# Shaping a helical minibinder against ribosomal silencing factor RsfS

The target, RsfS: MTASAEARETALIAAQAAADKLATDVSILDVSDRLAITDAFVLTSAPNERQVQSIVDAVEESLREHGVKPVRREGVAEGRWVLLDFVDVVVHVQHTEERAYYALERLWKDCPVIPFTDRDAPPAASAPAPSSDDASDDDRTADAAVDAGPGETDR

The starting binder, 63 residues long: GPSEIAVKQYEELKKEAEEFMEEQAEKFIENPNASKKDVRHLLMMFKAIYGLLDILYEKVKSQ

A model of the two together, with the target as the first chain:
Amino acid sequence: MTASAEARETALIAAQAAADKLATDVSILDVSDRLAITDAFVLTSAPNERQVQSIVDAVEESLREHGVKPVRREGVAEGRWVLLDFVDVVVHVQHTEERAYYALERLWKDCPVIPFTDRDAPPAASAPAPSSDDASDDDRTADAAVDAGPGETDR
Amino acid sequence: GPSEIAVKQYEELKKEAEEFMEEQAEKFIENPNASKKDVRHLLMMFKAIYGLLDILYEKVKSQ
């Protein structure tokens, strides 16, 4: 079972909105095999509560422009972790201090990664994004640490 | 049915999450360098995990 095309599109829009607000460690997990009730998780982080809220606002605004609104929010009052439920996609915006070794990512270690490349990333960041490096063919090495891309580098 | 599958998946995830939280708590208890800030990070992690479990439970219930 794989995330639907609609869920993947929603997740990619959310991920780009977060990246536009300088979220770190943006990743998308296909959770459709683990959970019948949703398709993808978008994981993001930021170093302070103000930026966490800025990312939340940008994700909601960008998805609203595509006709998608959240049906639930959790953690907004706390401001250090926020969960946005867009039905077939759940977005998590977390403070970097809590994301390290306490992150929800470890609960999903066996879930496939949906590739995301920030369209505004600096040219030195990585290999061309949507190429043959899709993780689908490498499923036997699933959960390889998010591949920074061979050829990434340098100063 | 589908709701039965969703309940089972939720219960398995909840169990895994609770085991993970227990492991982190044990590591914290055994860390001689743990600080008050480390306690706050641990607590915040638990809150985030239970926030996710609450969202998923509501989705299962809405089936």

The site on RsfS centred on strands bearing the hydrophobic residues F41, W81 and L83, with R72, E74 and D85 alongside. It was bordered by a target loop running through R34 and I37, and by a largely helical stretch from E97 to W108. The binder lay across it with two helices.

Nothing was measured in the laboratory: the structures were predicted, and each effect was judged from the computed interface. Every mutant was compared with the parent sequence, meaning the best design up to that point. All substitutions were in the binder.

## The target's loop and central surface

The first substitution was Q9D. In the binder's first helix, Q9 hydrogen-bonded to the backbone of target R34 and A36 and lay against R34 and L35. The mutant was predicted to bind worse. Aspartate kept the packing and the bond to A36 but lost the bond to R34, probably because it is shorter and lacks glutamine's hydrogen-bond donor.

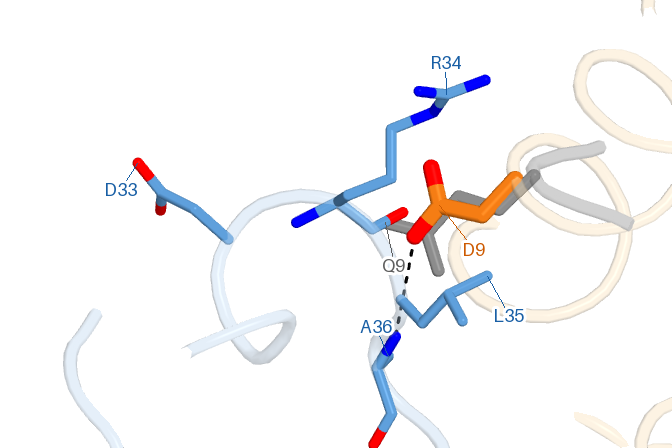
Q9D beside target D33, R34, L35 and A36, with the old side chain in gray, the new one in orange and target residues in blue. Throughout, dashed lines are the polar contacts of just the one model drawn; only those that persist from model to model count as bonds in the text.

V39L+H41N+M44E altered the second helix. Binder V39 had no lasting contact, H41 touched target E97 and hydrogen-bonded to E98, and M44 rested on target E78, R80, W81 and E98. Predicted affinity was about the same, and the parent sequence was retained. L39 remained out of contact, N41 only packed against E98, and E44 hydrogen-bonded to W81 while lying near the acidic E78 and E98. Gains and losses may have cancelled.

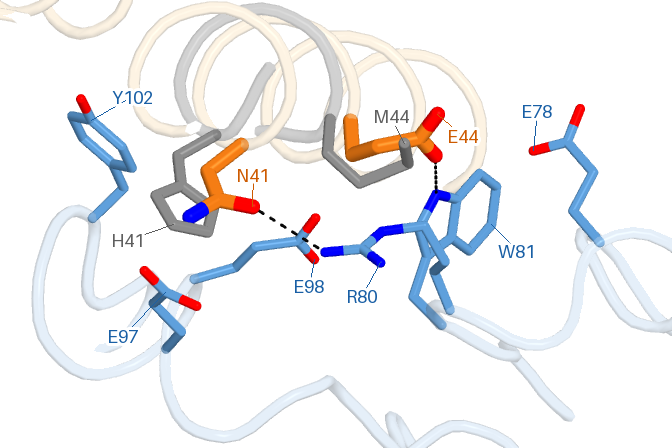
M44E and H41N among target E78, R80, W81, E97 and E98.

A6G+I49K+L56H involved both helices. Binder A6 grazed target I37, I49 grazed target L104, and L56 sat against target L35 and I37. Predicted affinity fell sharply, and the binder could no longer be placed reliably. Charged or polar groups facing a hydrophobic surface could explain this, as could a helix loosened by glycine, but no single substitution can be blamed.

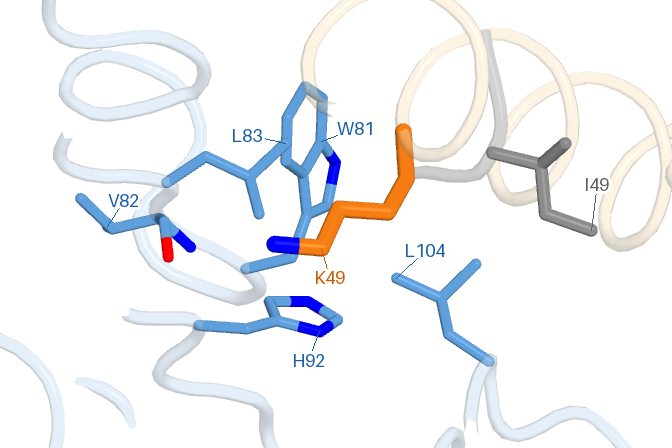
I49K, laid onto the parent sequence's pose, near target W81, L83, H92 and L104.

Q9V+K47Y+A48G replaced the glutamine that bonded to the target loop and two residues that touched target W81. This mutant scored far below the parent sequence, with no dependable binding arrangement. Valine cannot form side-chain hydrogen bonds, tyrosine adds bulk, and glycine removes a methyl group and favours helices poorly. Any of these might have contributed.

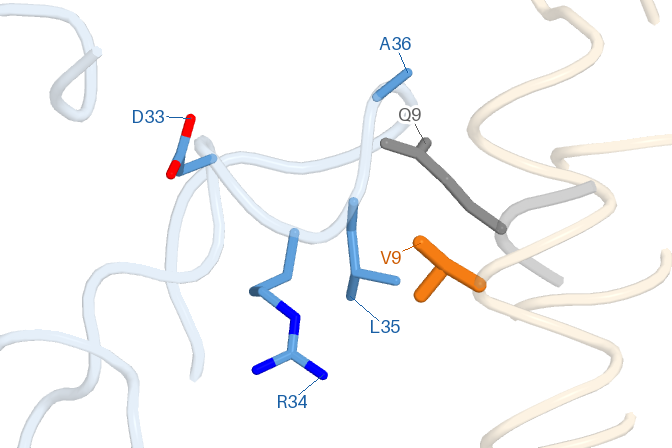
Q9V beside target D33, R34, L35 and A36.

## Along the second helix

K59I replaced a lysine that formed a salt bridge with target D85, hydrogen-bonded to the backbone of V87 and leaned on I37. The substitution was expected to reduce affinity. Isoleucine touched all three target residues but made neither polar interaction, and binder Q9 lost its bond to target R34. Packing alone apparently could not replace the lysine's charged tip.

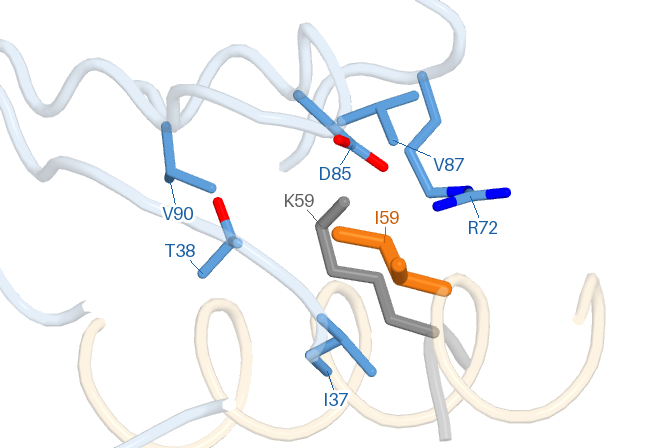
K59I with target I37, D85 and V87.

Q63V changed the binder's terminal residue, which rested on target I37 just beyond the helix. The mutant scored about level with the parent sequence and was not kept. Valine only brushed I37, suggesting that this contact contributed little.

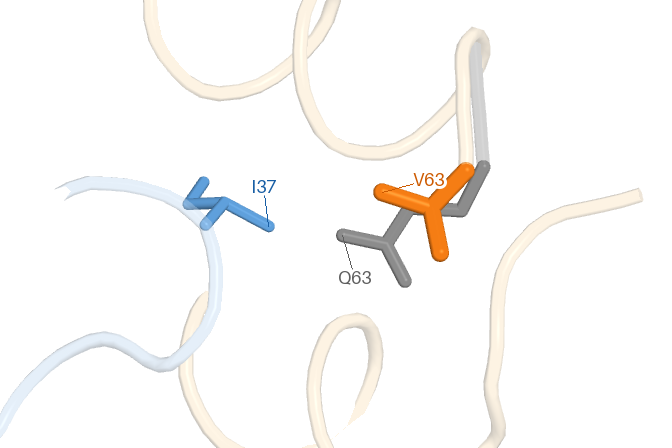
Q63V next to target I37.

G51A added a methyl group where glycine had only skimmed target E74, W81 and L83. Predicted affinity rose, and the mutant became the parent sequence. Alanine settled against E74 and W81. Elsewhere, binder Q9 gained a hydrogen bond to the backbone of target D33 and binder D54 formed a salt bridge with target R72, although some packing by binder M44 and E58 was lost. The methyl probably filled a small gap, and alanine may also have steadied the helix.

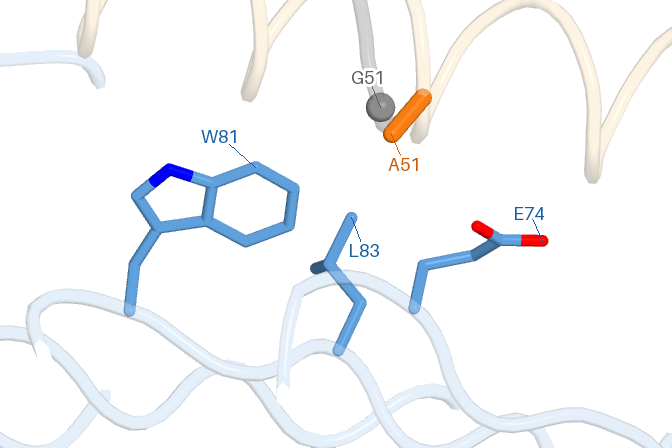
G51A facing target E74, W81 and L83.

L52A shortened the neighbouring leucine, which now lay against target F41 and W108. It was predicted to diminish binding greatly. Alanine reached neither aromatic ring and made only glancing contact with target L83, presumably leaving a cavity in the hydrophobic centre of the interface.

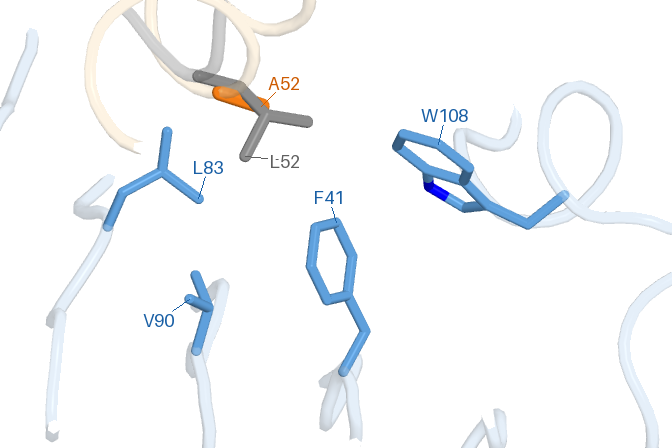
L52A with target F41, L83, V90 and W108.

K37R exchanged one basic residue for another at a salt bridge with target E97. Predicted binding hardly changed, so lysine stayed. Arginine made the same bridge, and either positive side chain seemed to serve.

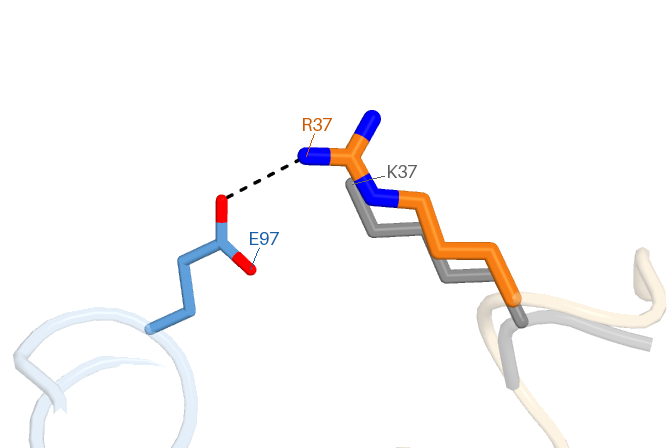
K37R opposite target E97.

K59Y put an aromatic ring in place of the lysine that engaged target I37, D85 and the V87 backbone. The mutant was predicted to bind far worse. No reliable placement emerged, so its contacts could not be read. Like isoleucine, tyrosine lacks the charge to pair with D85, and its ring may also have been hard to accommodate.

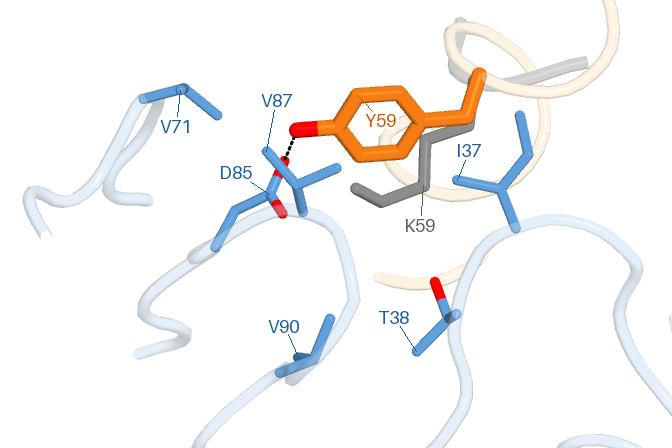
K59Y near target I37, T38, D85 and V87.

## The face of the first helix

In A6S+Q9N+D38E, binder A6 had lightly touched target A36 and I37, and binder D38 had grazed target Y101. Q9 had bonded to the target backbone at D33, R34 and A36. The combination scored below the parent sequence. S6 and E38 remained marginal, while N9 kept only its bond and packing with R34. The shorter reach of asparagine is a plausible cause, although it was not tested alone.

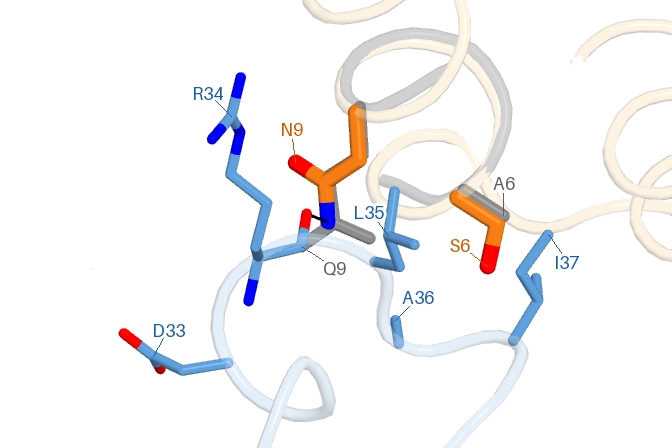
Q9N and A6S along the target loop from D33 to I37.

F20Y added a hydroxyl to a ring lying against target Y102, R106 and L107. It was expected to leave affinity much as it was, and was not adopted. Tyrosine packed only against R106; the contacts do not explain why this narrower footprint was tolerated.

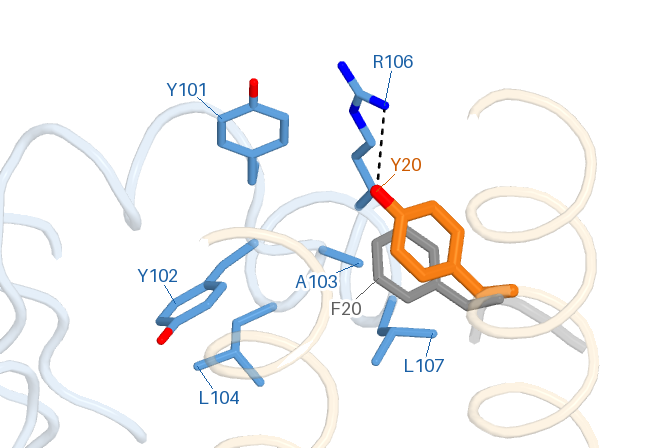
F20Y with target Y102, R106 and L107.

Q9D was then made in the parent sequence carrying A51, where the glutamine bonded to target D33 as well as R34 and A36. Predicted affinity fell steeply. Aspartate retained only the A36 bond and contact with target L35. The penalty may have exceeded the earlier one because glutamine now had more interactions to lose.

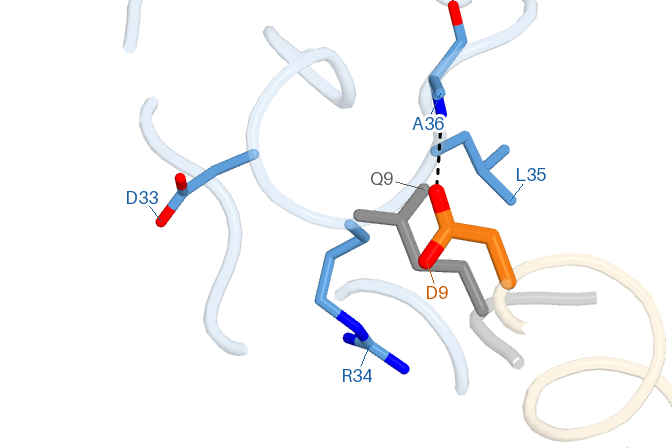
Q9D in the A51 background, beside target D33, R34, L35 and A36.

## The target's strands and adjoining helix

L52I moved the branch point of the side chain that met target F41 and W108. The mutant was predicted to bind worse. Isoleucine touched target L83 and W108 but no longer F41, and binder M44 shifted from target W81 to R80. Since alanine had also lost F41, the pocket seemed to require leucine's shape as well as its hydrophobicity.

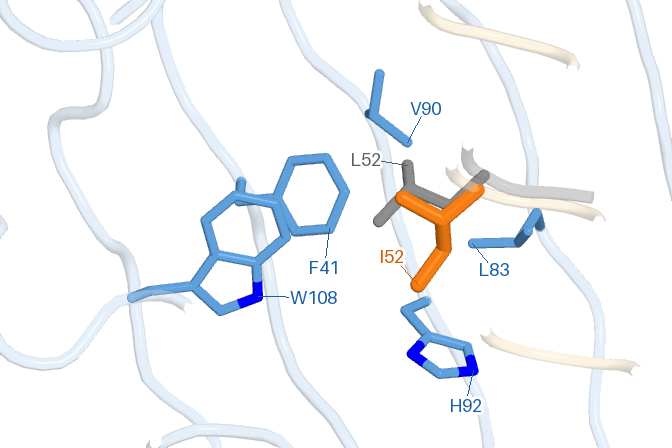
L52I among target F41, L83, H92 and W108.

D54Y replaced an aspartate that paired with target R72 but also lay near the like-charged E74. This mutant scored below the parent sequence. Tyrosine lay against E74 and the salt bridge disappeared; binder A51 also lost contact with E74, and Q9 its bond to target D33. The charge pair was probably worth more than the relief from repulsion.

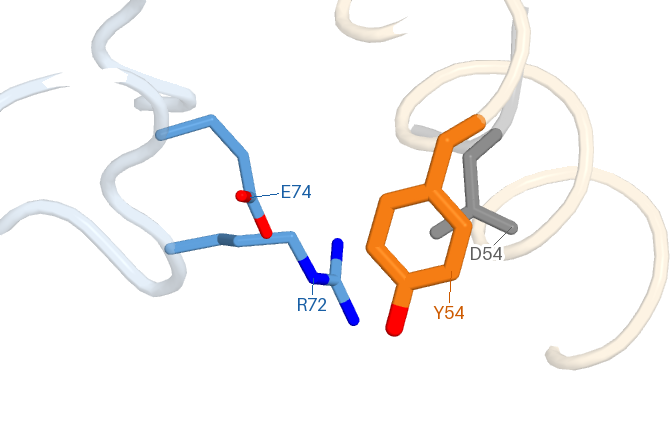
D54Y beside target R72 and E74.

E26R+H41S+F46I changed two residues with no persistent target contact, E26 and F46, together with H41, which hydrogen-bonded to target E98 and touched Y101. The set was expected to enhance affinity, and all three substitutions entered the parent sequence. Serine kept the bond and packed against target E98 and Y102, while binder M44 regained target R80. A smaller polar residue may have fitted more closely. R26 and I46 stayed out of contact, but they could have acted through the binder's own fold, so the credit cannot be assigned.

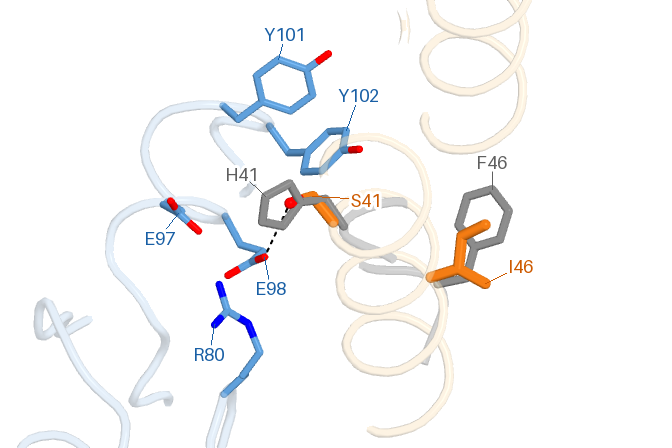
H41S and F46I with target R80, E98, Y101 and Y102.

A48M lengthened a side chain that had touched only target W81. The substitution was predicted to boost binding and was carried forward. Methionine kept that contact and extended to target L83 and Q94. Its flexible, nonpolar chain probably occupied space that alanine had left empty.

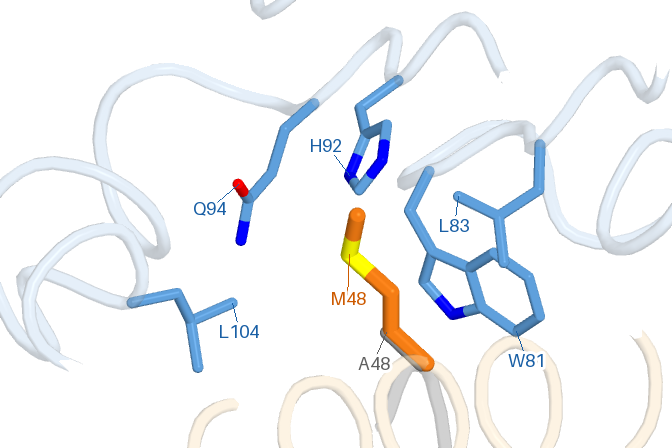
A48M facing target W81, L83 and Q94.

L42F enlarged a leucine that lay against target Y102 and shared a backbone hydrogen bond with it. Predicted affinity was essentially unchanged, and leucine was retained. Phenylalanine preserved the bond but not the packing, which suggests that the side-chain contact mattered little.

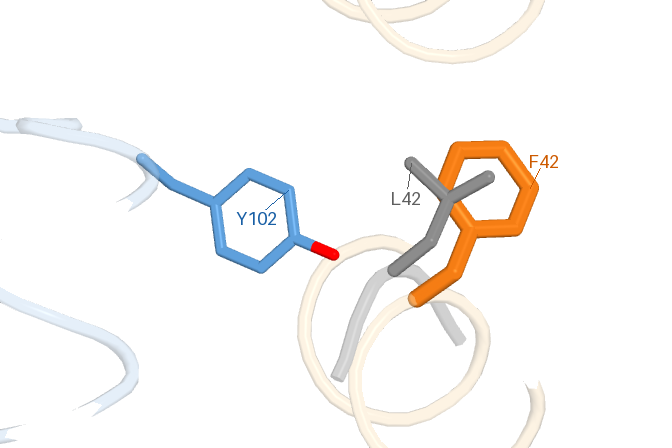
L42F next to target Y102.

## The interface as a whole

The best design carried E26R+H41S+F46I+A48M+G51A. It was predicted to bind far better than the starting binder, and its interface was modelled with confidence.

Its sequence: GPSEIAVKQYEELKKEAEEFMEEQARKFIENPNASKKDVRSLLMMIKMIYALLDILYEKVKSQ

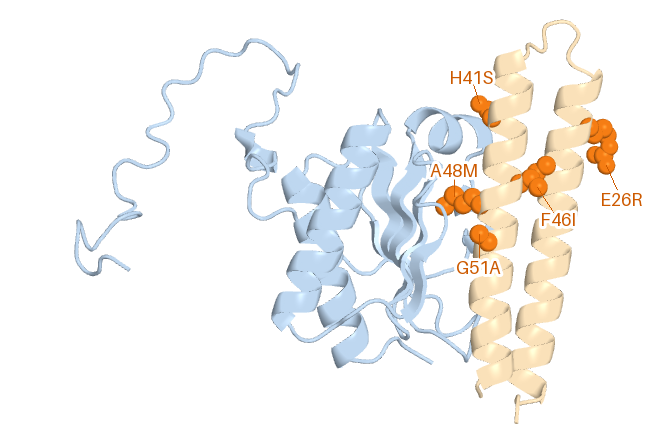
The final complex, with RsfS in pale blue, the binder in pale orange and the side chains that differ from the start as orange spheres.

Against RsfS, the predictions favoured a closely fitted hydrophobic centre on the binder's second helix. This meant methionine at 48 reaching across target W81, L83 and Q94, alanine rather than glycine at 51, and leucine at 52 against target F41 and W108.

Around that centre they favoured specific polar partners: glutamine at binder position 9 for the backbone of the target loop, aspartate at 54 for target R72, and lysine at 59 for target D85 and the V87 backbone. Serine at 41, facing target E98, was favoured as part of a set with R26 and I46. Binder positions 20, 37, 42 and 63 tolerated the alternatives tried without predicted gain.

The predictions argued against shortening or rebranching binder L52, putting a shorter or acidic residue at 9, and trading the salt bridges at 54 and 59 for uncharged bulk. Less certainly, because these were tested only in combinations, they also argued against new glycines in the helices and against charged or polar residues at the hydrophobic positions 49 and 56.